Substitutions in a minibinder against NAD(P)H-dependent oxidoreductase subunit E

The target is NAD(P)H-dependent oxidoreductase subunit E from Heimdallarchaeum.

Target sequence: MNADFNIDSILARYNFDSSALIQILSDAQDKYGYLPREVLEDISQKIEVPLSKMWGVISFYALFKLKPPAKYNITVCQGTACHVSGAKRNLDYIESKLNLKAGEHSPDGKYSLETVACIGSCALAPTIVINGKVYGRNTVKTIDKLLSGLEEGEKNE

Starting binder sequence: SRYEFERLDREIFNFILDNLDKERLSEDDLARLRELYEAWRNSAELRRRFPKFRDFYERKIAAAQ

This is the structural model for those sequences.
Amino acid sequence: MNADFNIDSILARYNFDSSALIQILSDAQDKYGYLPREVLEDISQKIEVPLSKMWGVISFYALFKLKPPAKYNITVCQGTACHVSGAKRNLDYIESKLNLKAGEHSPDGKYSLETVACIGSCALAPTIVINGKVYGRNTVKTIDKLLSGLEEGEKNE
Amino acid sequence: SRYEFERLDREIFNFILDNLDKERLSEDDLARLRELYEAWRNSAELRRRFPKFRDFYERKIAAAQ
Repeated sequence: MNADFNIDSILARYNFDSSALIQILSDAQDKYGYLPREVLEDISQKIEVPLSKMWGVISFYALFKLKPPAKYNITVCQGTACHVSGAKRNLDYIESKLNLKAGEHSPDGKYSLETVACIGSCALAPTIVINGKVYGRNTVKTIDKLLSGLEEGEKNE
Repeated sequence: SRYEFERLDREIFNFILDNLDKERLSEDDLARLRELYEAWRNSAELRRRFPKFRDFYERKIAAAQ
């Protein structure tokens, strides 16, 4: 078990009661930003819910994150306005540049990539969101510059 | 209402948790499942929260036959 993961206070808040599993998992995710495997294993043992059962119910519920947030979380808008403005070309470039498919986390934990149907900002089409910051009117060239800037930031840490 | 959504969110989660590994559901549980499924179908927010609930529903209904 990772010594940095301690959920006993969360479990005690709910009297180690398996009927509060959704609240326990929510509080754990708020604490760590995701649900580490070691935490799920510890919860499973202490409230006596089999790990496979916990994995099963979590798979039907979209709120819980099973992987640590990537350092750079990239969202490509695929809405109608962005599509006609070249969003598919931009997505294809990002996937090729990062060797990463939409819906995935890169193995090194540096990038995550996803798509959404609409951000609601047609005037900025085609848009990309990186860690909550919106970038509009993107081309392959501006995206390449953005991604290269993230790599330079990584070196300077 | 917001209260009704939160109640259904917890109830669907706990229903799945309680029944995921059961081969067959009781008639009372099947009736409850049908009610939860109709609520899920009628709520875009519940569908976003439980994107695979239709799969769960279909498996349990099929096993009842």

Every structure and every effect on binding described here comes from computation, not experiment.

Problem: What does Phe13Tyr do in the binder's first helix?

Solution: It is predicted to impair binding. Phe13 packs against the target's Leu21, Ile22, Val57, Tyr61 and Phe64, whereas the tyrosine variant cannot be placed reliably. This hydrophobic patch probably accommodates a hydroxyl poorly.

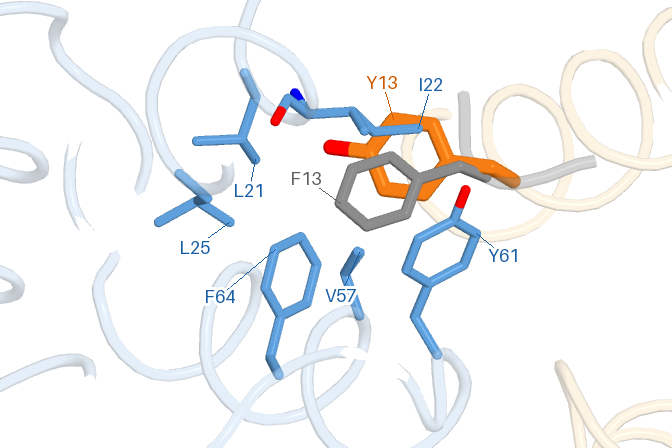
Phe13Tyr near the target's Leu21, Ile22, Val57, Tyr61 and Phe64, with the old side chain gray, the new one orange and target residues blue. In every panel, a dashed line is a polar contact in that particular model; the text goes by what most predictions agree on, which may be fewer bonds.

Problem: How does Asp9Ala, in the same helix, fare?

Solution: Predicted binding is improved. Asp9 rests on the target's Tyr61 and hydrogen-bonds to it, while alanine only grazes the target's Ile22. Holding a short, charged side chain beside these residues may cost more than the bond repays. This variant becomes the parent sequence, the baseline for further substitutions.

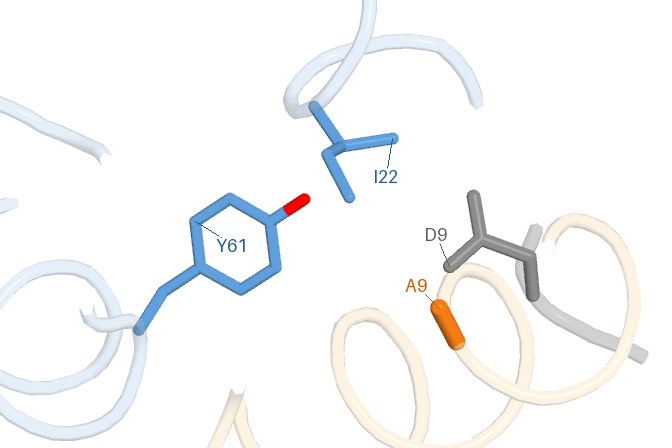
Asp9Ala with the target's Ile22 and Tyr61.

Problem: What follows from Phe56His in the binder's fourth helix?

Solution: The result is a large predicted loss. Phe56 lies against the target's Phe60, and with histidine the binder's position becomes uncertain. A smaller, more polar ring is likely a poor partner for that nonpolar side chain.

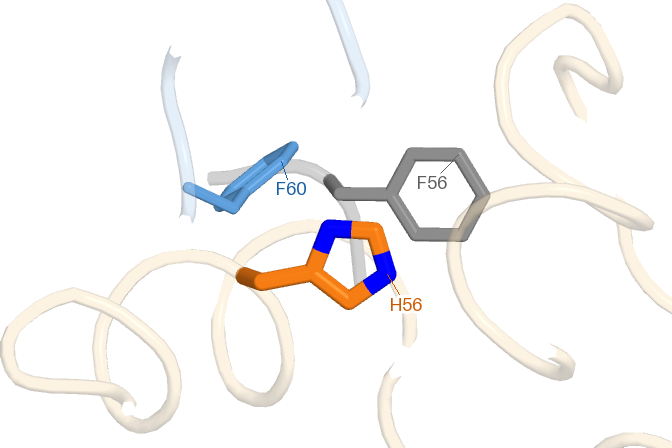
Phe56His with the target's Phe60.

Problem: What is the effect of Arg41Lys in the binder's second helix?

Solution: The predicted effect is negative. Neither residue touches the target consistently, and elsewhere the binder's Asp21 gains a contact with the target's Lys53. These contacts do not explain the loss, and Arg41 stays.

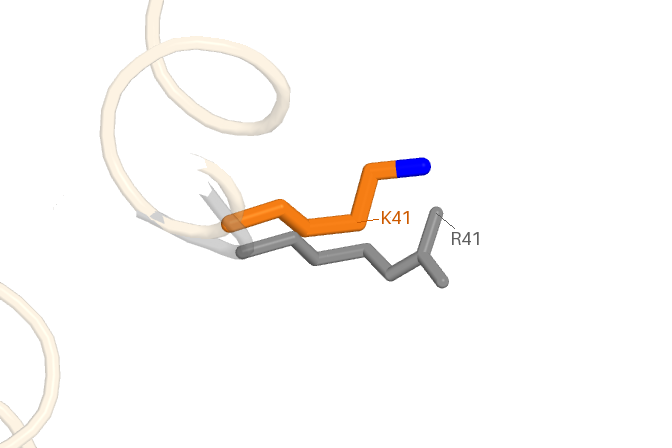
Arg41Lys, with no target residue close enough to draw.

Problem: How does the binder respond to Phe50Trp, in the loop after its third helix?

Solution: The substitution is computed to be strongly unfavorable. Phe50 packs against the target's Tyr61, but the variant has no dependable modelled placement. Tryptophan's double ring may not fit the space.

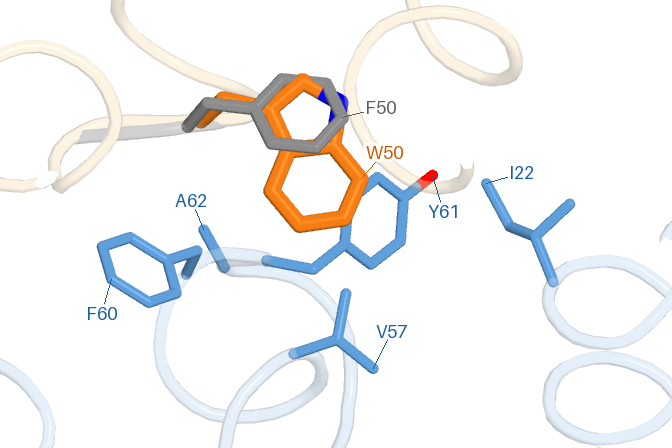
Phe50Trp, overlaid on the parent's pose, with the target's Phe60, Tyr61 and Ala62.

Problem: What does Arg10Gln do in the first helix?

Solution: It brings a predicted gain. Arg10 only packs against the target's Ile22. Glutamine keeps that contact, and its amide hydrogen-bonds to the target's Gln23 and Ser19 backbone. It suits this partly polar site, though the bonds are not necessarily the cause of the gain. Gln10 joins Ala9 in the parent sequence.

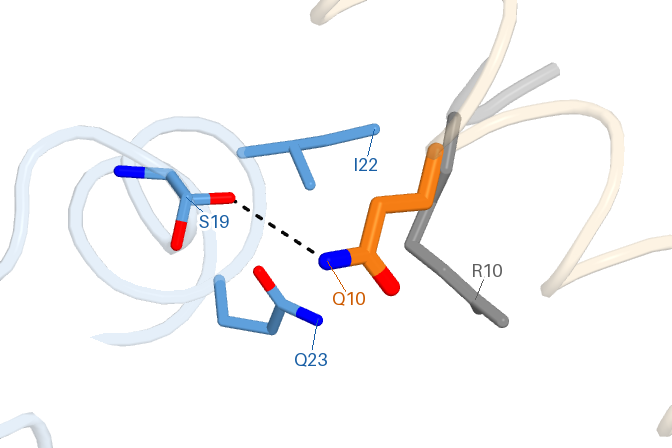
Arg10Gln with the target's Ser19, Ile22 and Gln23.

Problem: What happens with Arg24Glu, in the loop after the binder's first helix?

Solution: Predicted binding is sharply reduced. Neither side chain makes a lasting target contact, so the contacts offer no explanation. Reversing the charge might disturb the binder's own loop or its longer-range electrostatics.

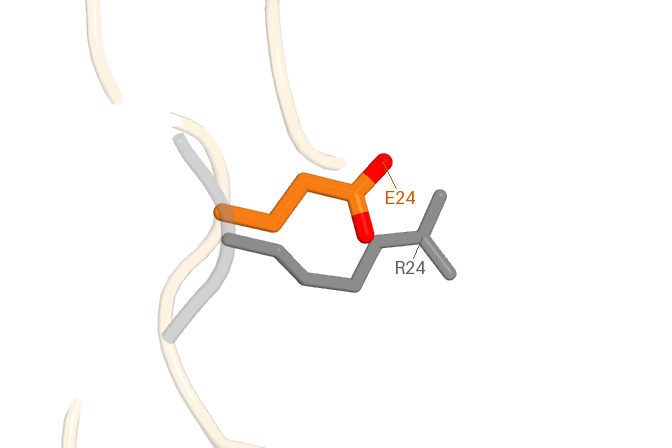
Arg24Glu, with no target residue within drawing range.

Problem: How does Phe50Tyr compare with the parent sequence?

Solution: It is predicted to impair binding severely. The parent's Phe50 sits against the target's Tyr61, and adding a hydroxyl leaves the complex without a trustworthy arrangement. Together with the tryptophan result, this suggests a snug site suited to a plain nonpolar ring.

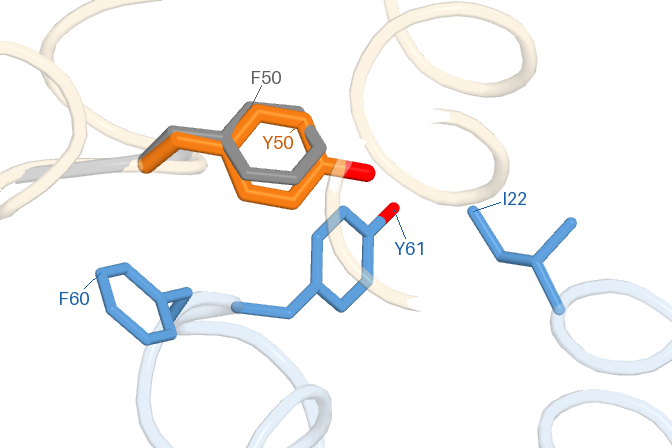
Phe50Tyr, overlaid on the parent's pose, with the target's Ile22, Phe60 and Tyr61.

Problem: What does Arg7Lys/Arg24Glu do?

Solution: The pair gives a predicted loss. Neither the helix position nor the loop position engages the target steadily, before or after. The loss is milder than with Arg24Glu alone, so Lys7 may compensate in part, for reasons the contacts do not reveal. Both arginines stay.

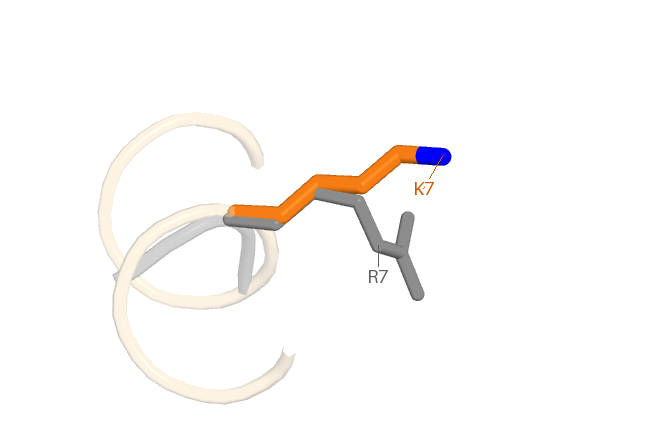
Arg7Lys, with no target residue near enough to show.

Problem: What comes of Phe13Ala?

Solution: The predicted effect is strongly negative. A methyl group cannot span the target's hydrophobic patch around Leu21, Val57 and Tyr61 as Phe13 does, and the binder no longer settles into a reliable position. The site appears to need bulk as well as nonpolar character.

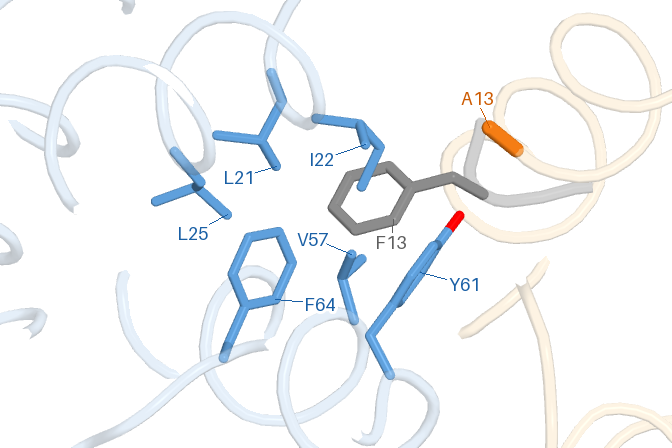
Phe13Ala with the target's Leu21, Ile22, Val57, Tyr61 and Phe64.

Problem: How does Phe5Leu/Ile61Met, in the binder's first and fourth helices, fare?

Solution: It is computed to be favorable. Neither position has a persistent target contact in either design, so any benefit is presumably indirect, perhaps through the binder's own packing. Neither substitution can be credited alone, and both enter the parent sequence.

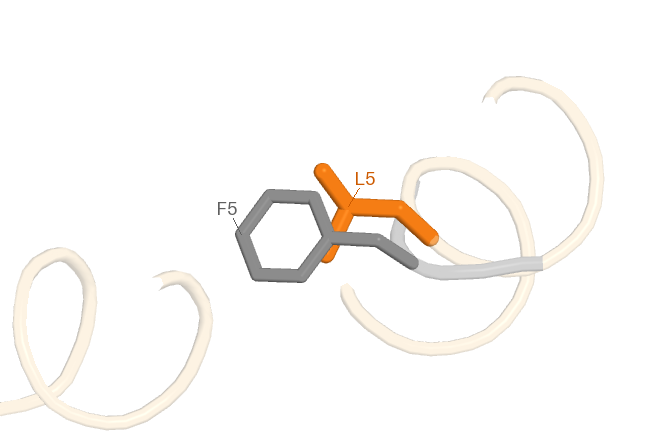
Phe5Leu, with no target residue close enough to draw.

Problem: What is the effect of Leu17Trp in the first helix?

Solution: A large predicted loss follows. Leu17 fits against the target's Leu21, Lys53 and Val57, while the variant's placement is uncertain. The bulky indole probably crowds a site that leucine already fills.

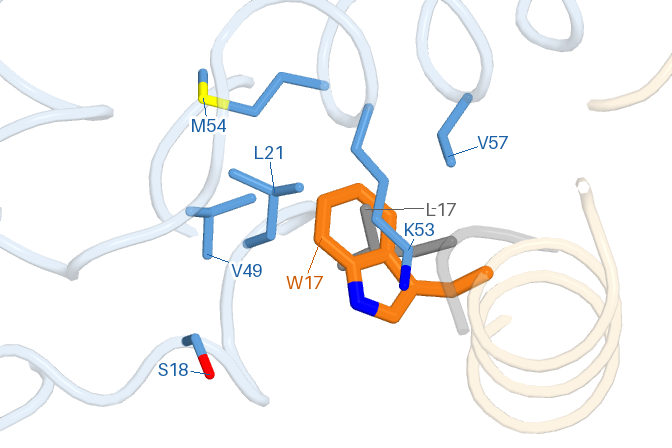
Leu17Trp with the target's Leu21, Val49, Lys53 and Val57.

Problem: What does Pro51Tyr do in the loop after the third helix?

Solution: Predicted binding is reduced. Pro51 packs against the target's Ala62, whereas tyrosine merely brushes that residue and the target's Phe60. The compact proline seems to fit more closely and may also hold the loop in shape.

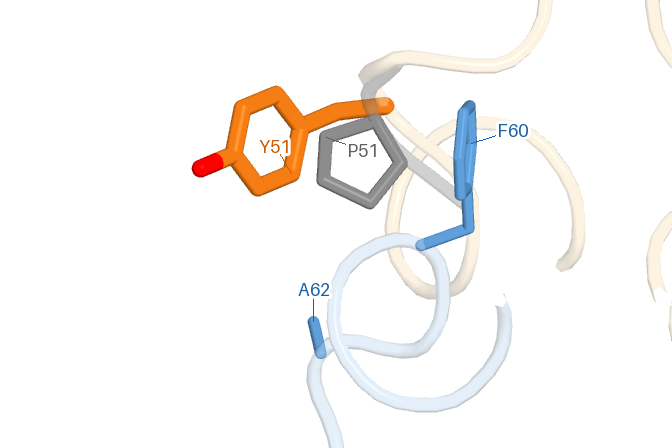
Pro51Tyr with the target's Phe60 and Ala62.

Problem: What happens with Ile16Asp/Leu17Trp?

Solution: The pair is computed to be highly unfavorable. In the parent, Ile16 covers the target's Val57 and Phe60, and Leu17 its Leu21, Lys53 and Val57. The variant yields no dependable arrangement. Aspartate should suit this nonpolar surface poorly, but Leu17Trp alone already gives a large predicted loss, so the aspartate's share is unknown.

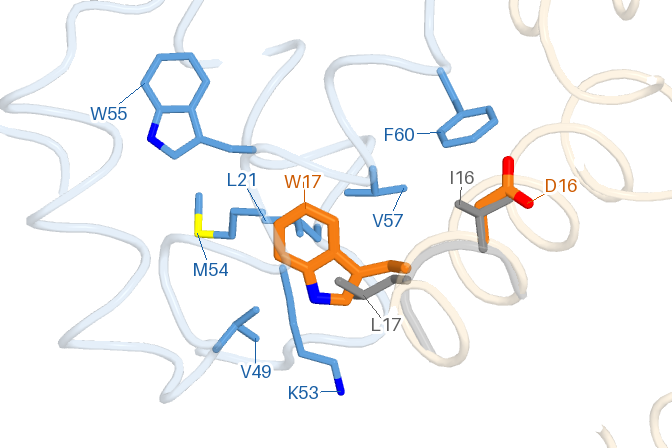
Ile16Asp/Leu17Trp, overlaid on the parent's pose, with the target's Leu21, Lys53, Val57 and Phe60.

Problem: How does Ala9Asp affect the current parent sequence?

Solution: It is predicted to impair binding greatly. Where alanine skims the target's Ile22, aspartate regains its packing and hydrogen bond with the target's Tyr61. However, the binder's Arg49 loses its own bond to Tyr61, and the binder's Asn14 loses its packing against the target's Ser19. Asp9 may unsettle nearby interactions, and Ala9 is kept.

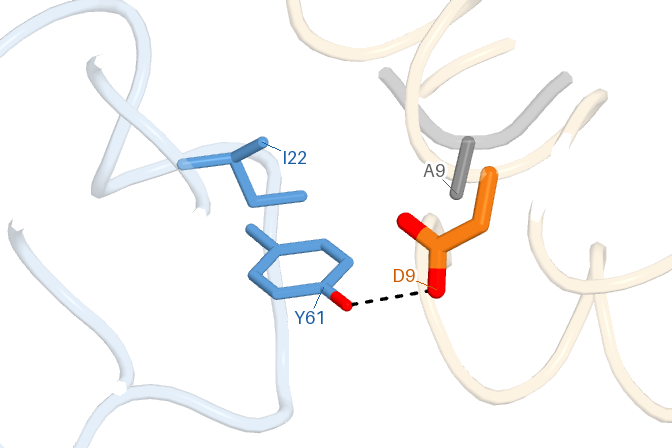
Ala9Asp with the target's Ile22 and Tyr61.

Problem: What does Gln10Arg do in this background?

Solution: Predicted binding is essentially unchanged. Arginine now matches glutamine, packing against the target's Ile22 and hydrogen-bonding to its Gln23 and Ser19 backbone. Glutamine's earlier advantage thus seems to depend on the surrounding sequence. The parent keeps Gln10.

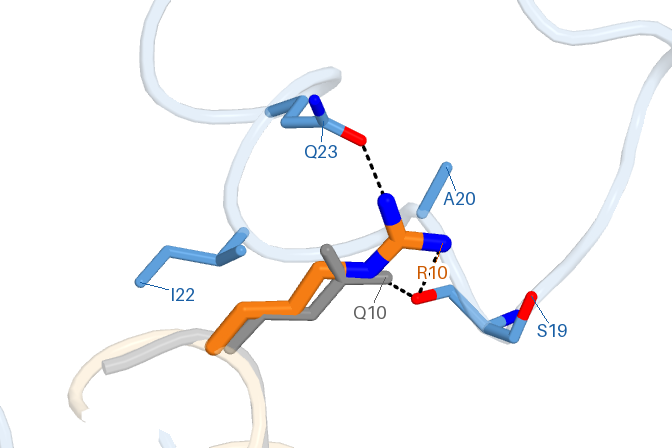
Gln10Arg with the target's Ser19, Ile22 and Gln23.

Problem: What follows from Phe13Asp/Lys52Met?

Solution: The predicted effect is strongly negative. The parent's Phe13 covers the target's hydrophobic patch, and its loop residue Lys52 leans on the target's Phe60. The variant cannot be positioned reliably. Replacing the ring with a charge is the likelier cause, given the other Phe13 variants, but neither substitution is tested alone.

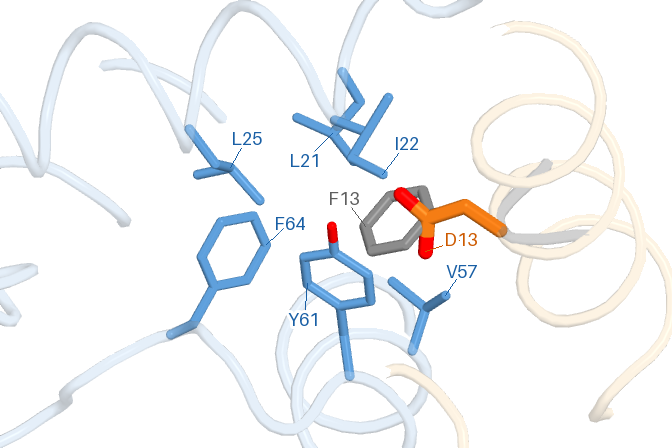
Phe13Asp, overlaid on the parent's pose, with the target's Leu21, Ile22, Val57, Tyr61 and Phe64.

Problem: How does Ala9Glu/Gln10Arg fare?

Solution: The pair is computed to be about neutral. Glu9 reaches further than alanine, packing against the target's Ile22 and Tyr61 and hydrogen-bonding to the latter. Arg10 keeps only the Ile22 contact, and the binder's Arg49 loses its bond to Tyr61. Gains and losses may cancel, and glutamate's extra length may place its charge better than aspartate can. The parent is retained.

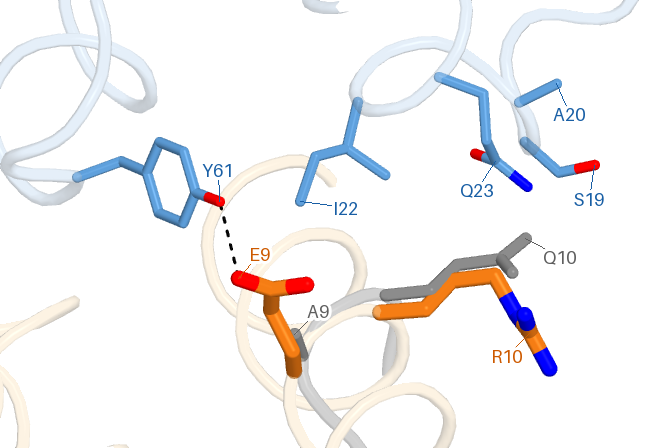
Ala9Glu/Gln10Arg with the target's Ser19, Ile22, Gln23 and Tyr61.

Problem: What is the effect of Gln10Asn?

Solution: Predicted binding stays about the same. The shorter amide still packs against the target's Ile22 but loses both hydrogen bonds, to its Ser19 and Gln23. Those bonds therefore seem to contribute little here. Gln10 remains.

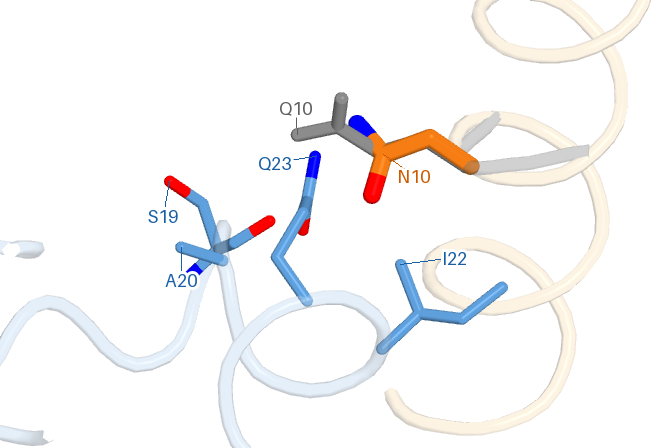
Gln10Asn with the target's Ser19, Ile22 and Gln23.

The best design overall carries Phe5Leu/Asp9Ala/Arg10Gln/Ile61Met. Its predicted binding is far better than that of the starting binder, and its interface is modelled with confidence.

Final binder sequence: SRYELERLAQEIFNFILDNLDKERLSEDDLARLRELYEAWRNSAELRRRFPKFRDFYERKMAAAQ

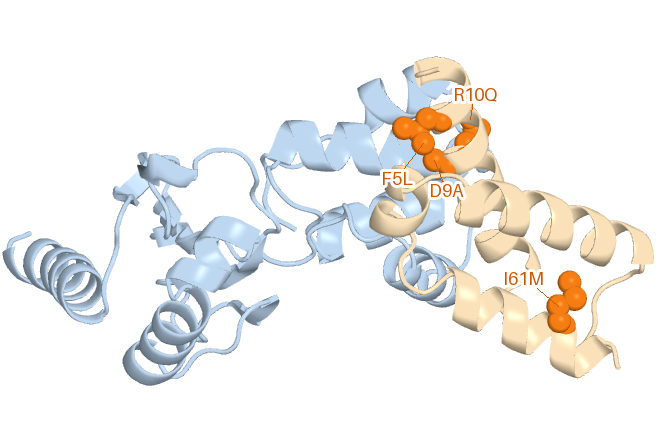
The final complex, with the target pale blue, the binder pale orange and side chains that differ from the start as orange spheres.

The predictions favor a closely fitted hydrophobic core. From the binder's first helix, Phe13 covers the target's Leu21, Ile22, Val57, Tyr61 and Phe64, with Ile16 and Leu17 extending that cover toward the target's Phe60 and Lys53. The binder's Phe50, Pro51 and Phe56 meet the target's Tyr61, Ala62 and Phe60, respectively. The preferred side chains are phenylalanine at 13, 50 and 56, leucine at 17 and proline at 51. The binder's Leu20 and Lys52 also contact the target's Phe60, and its Arg49 hydrogen-bonds to the target's Tyr61 and Ala62 backbone, though none of these three is varied alone.

At the edge, the predictions favor alanine over aspartate at binder position 9 and tolerate glutamate there alongside Arg10. Position 10 accepts glutamine, arginine or asparagine, all of which pack against the target's Ile22. Away from the interface, they favor keeping Arg24 and Arg41 and adopting Leu5 with Met61. They argue against enlarging the core side chains, making them more polar or trimming Phe13, and against assuming that an extra hydrogen bond makes a better design.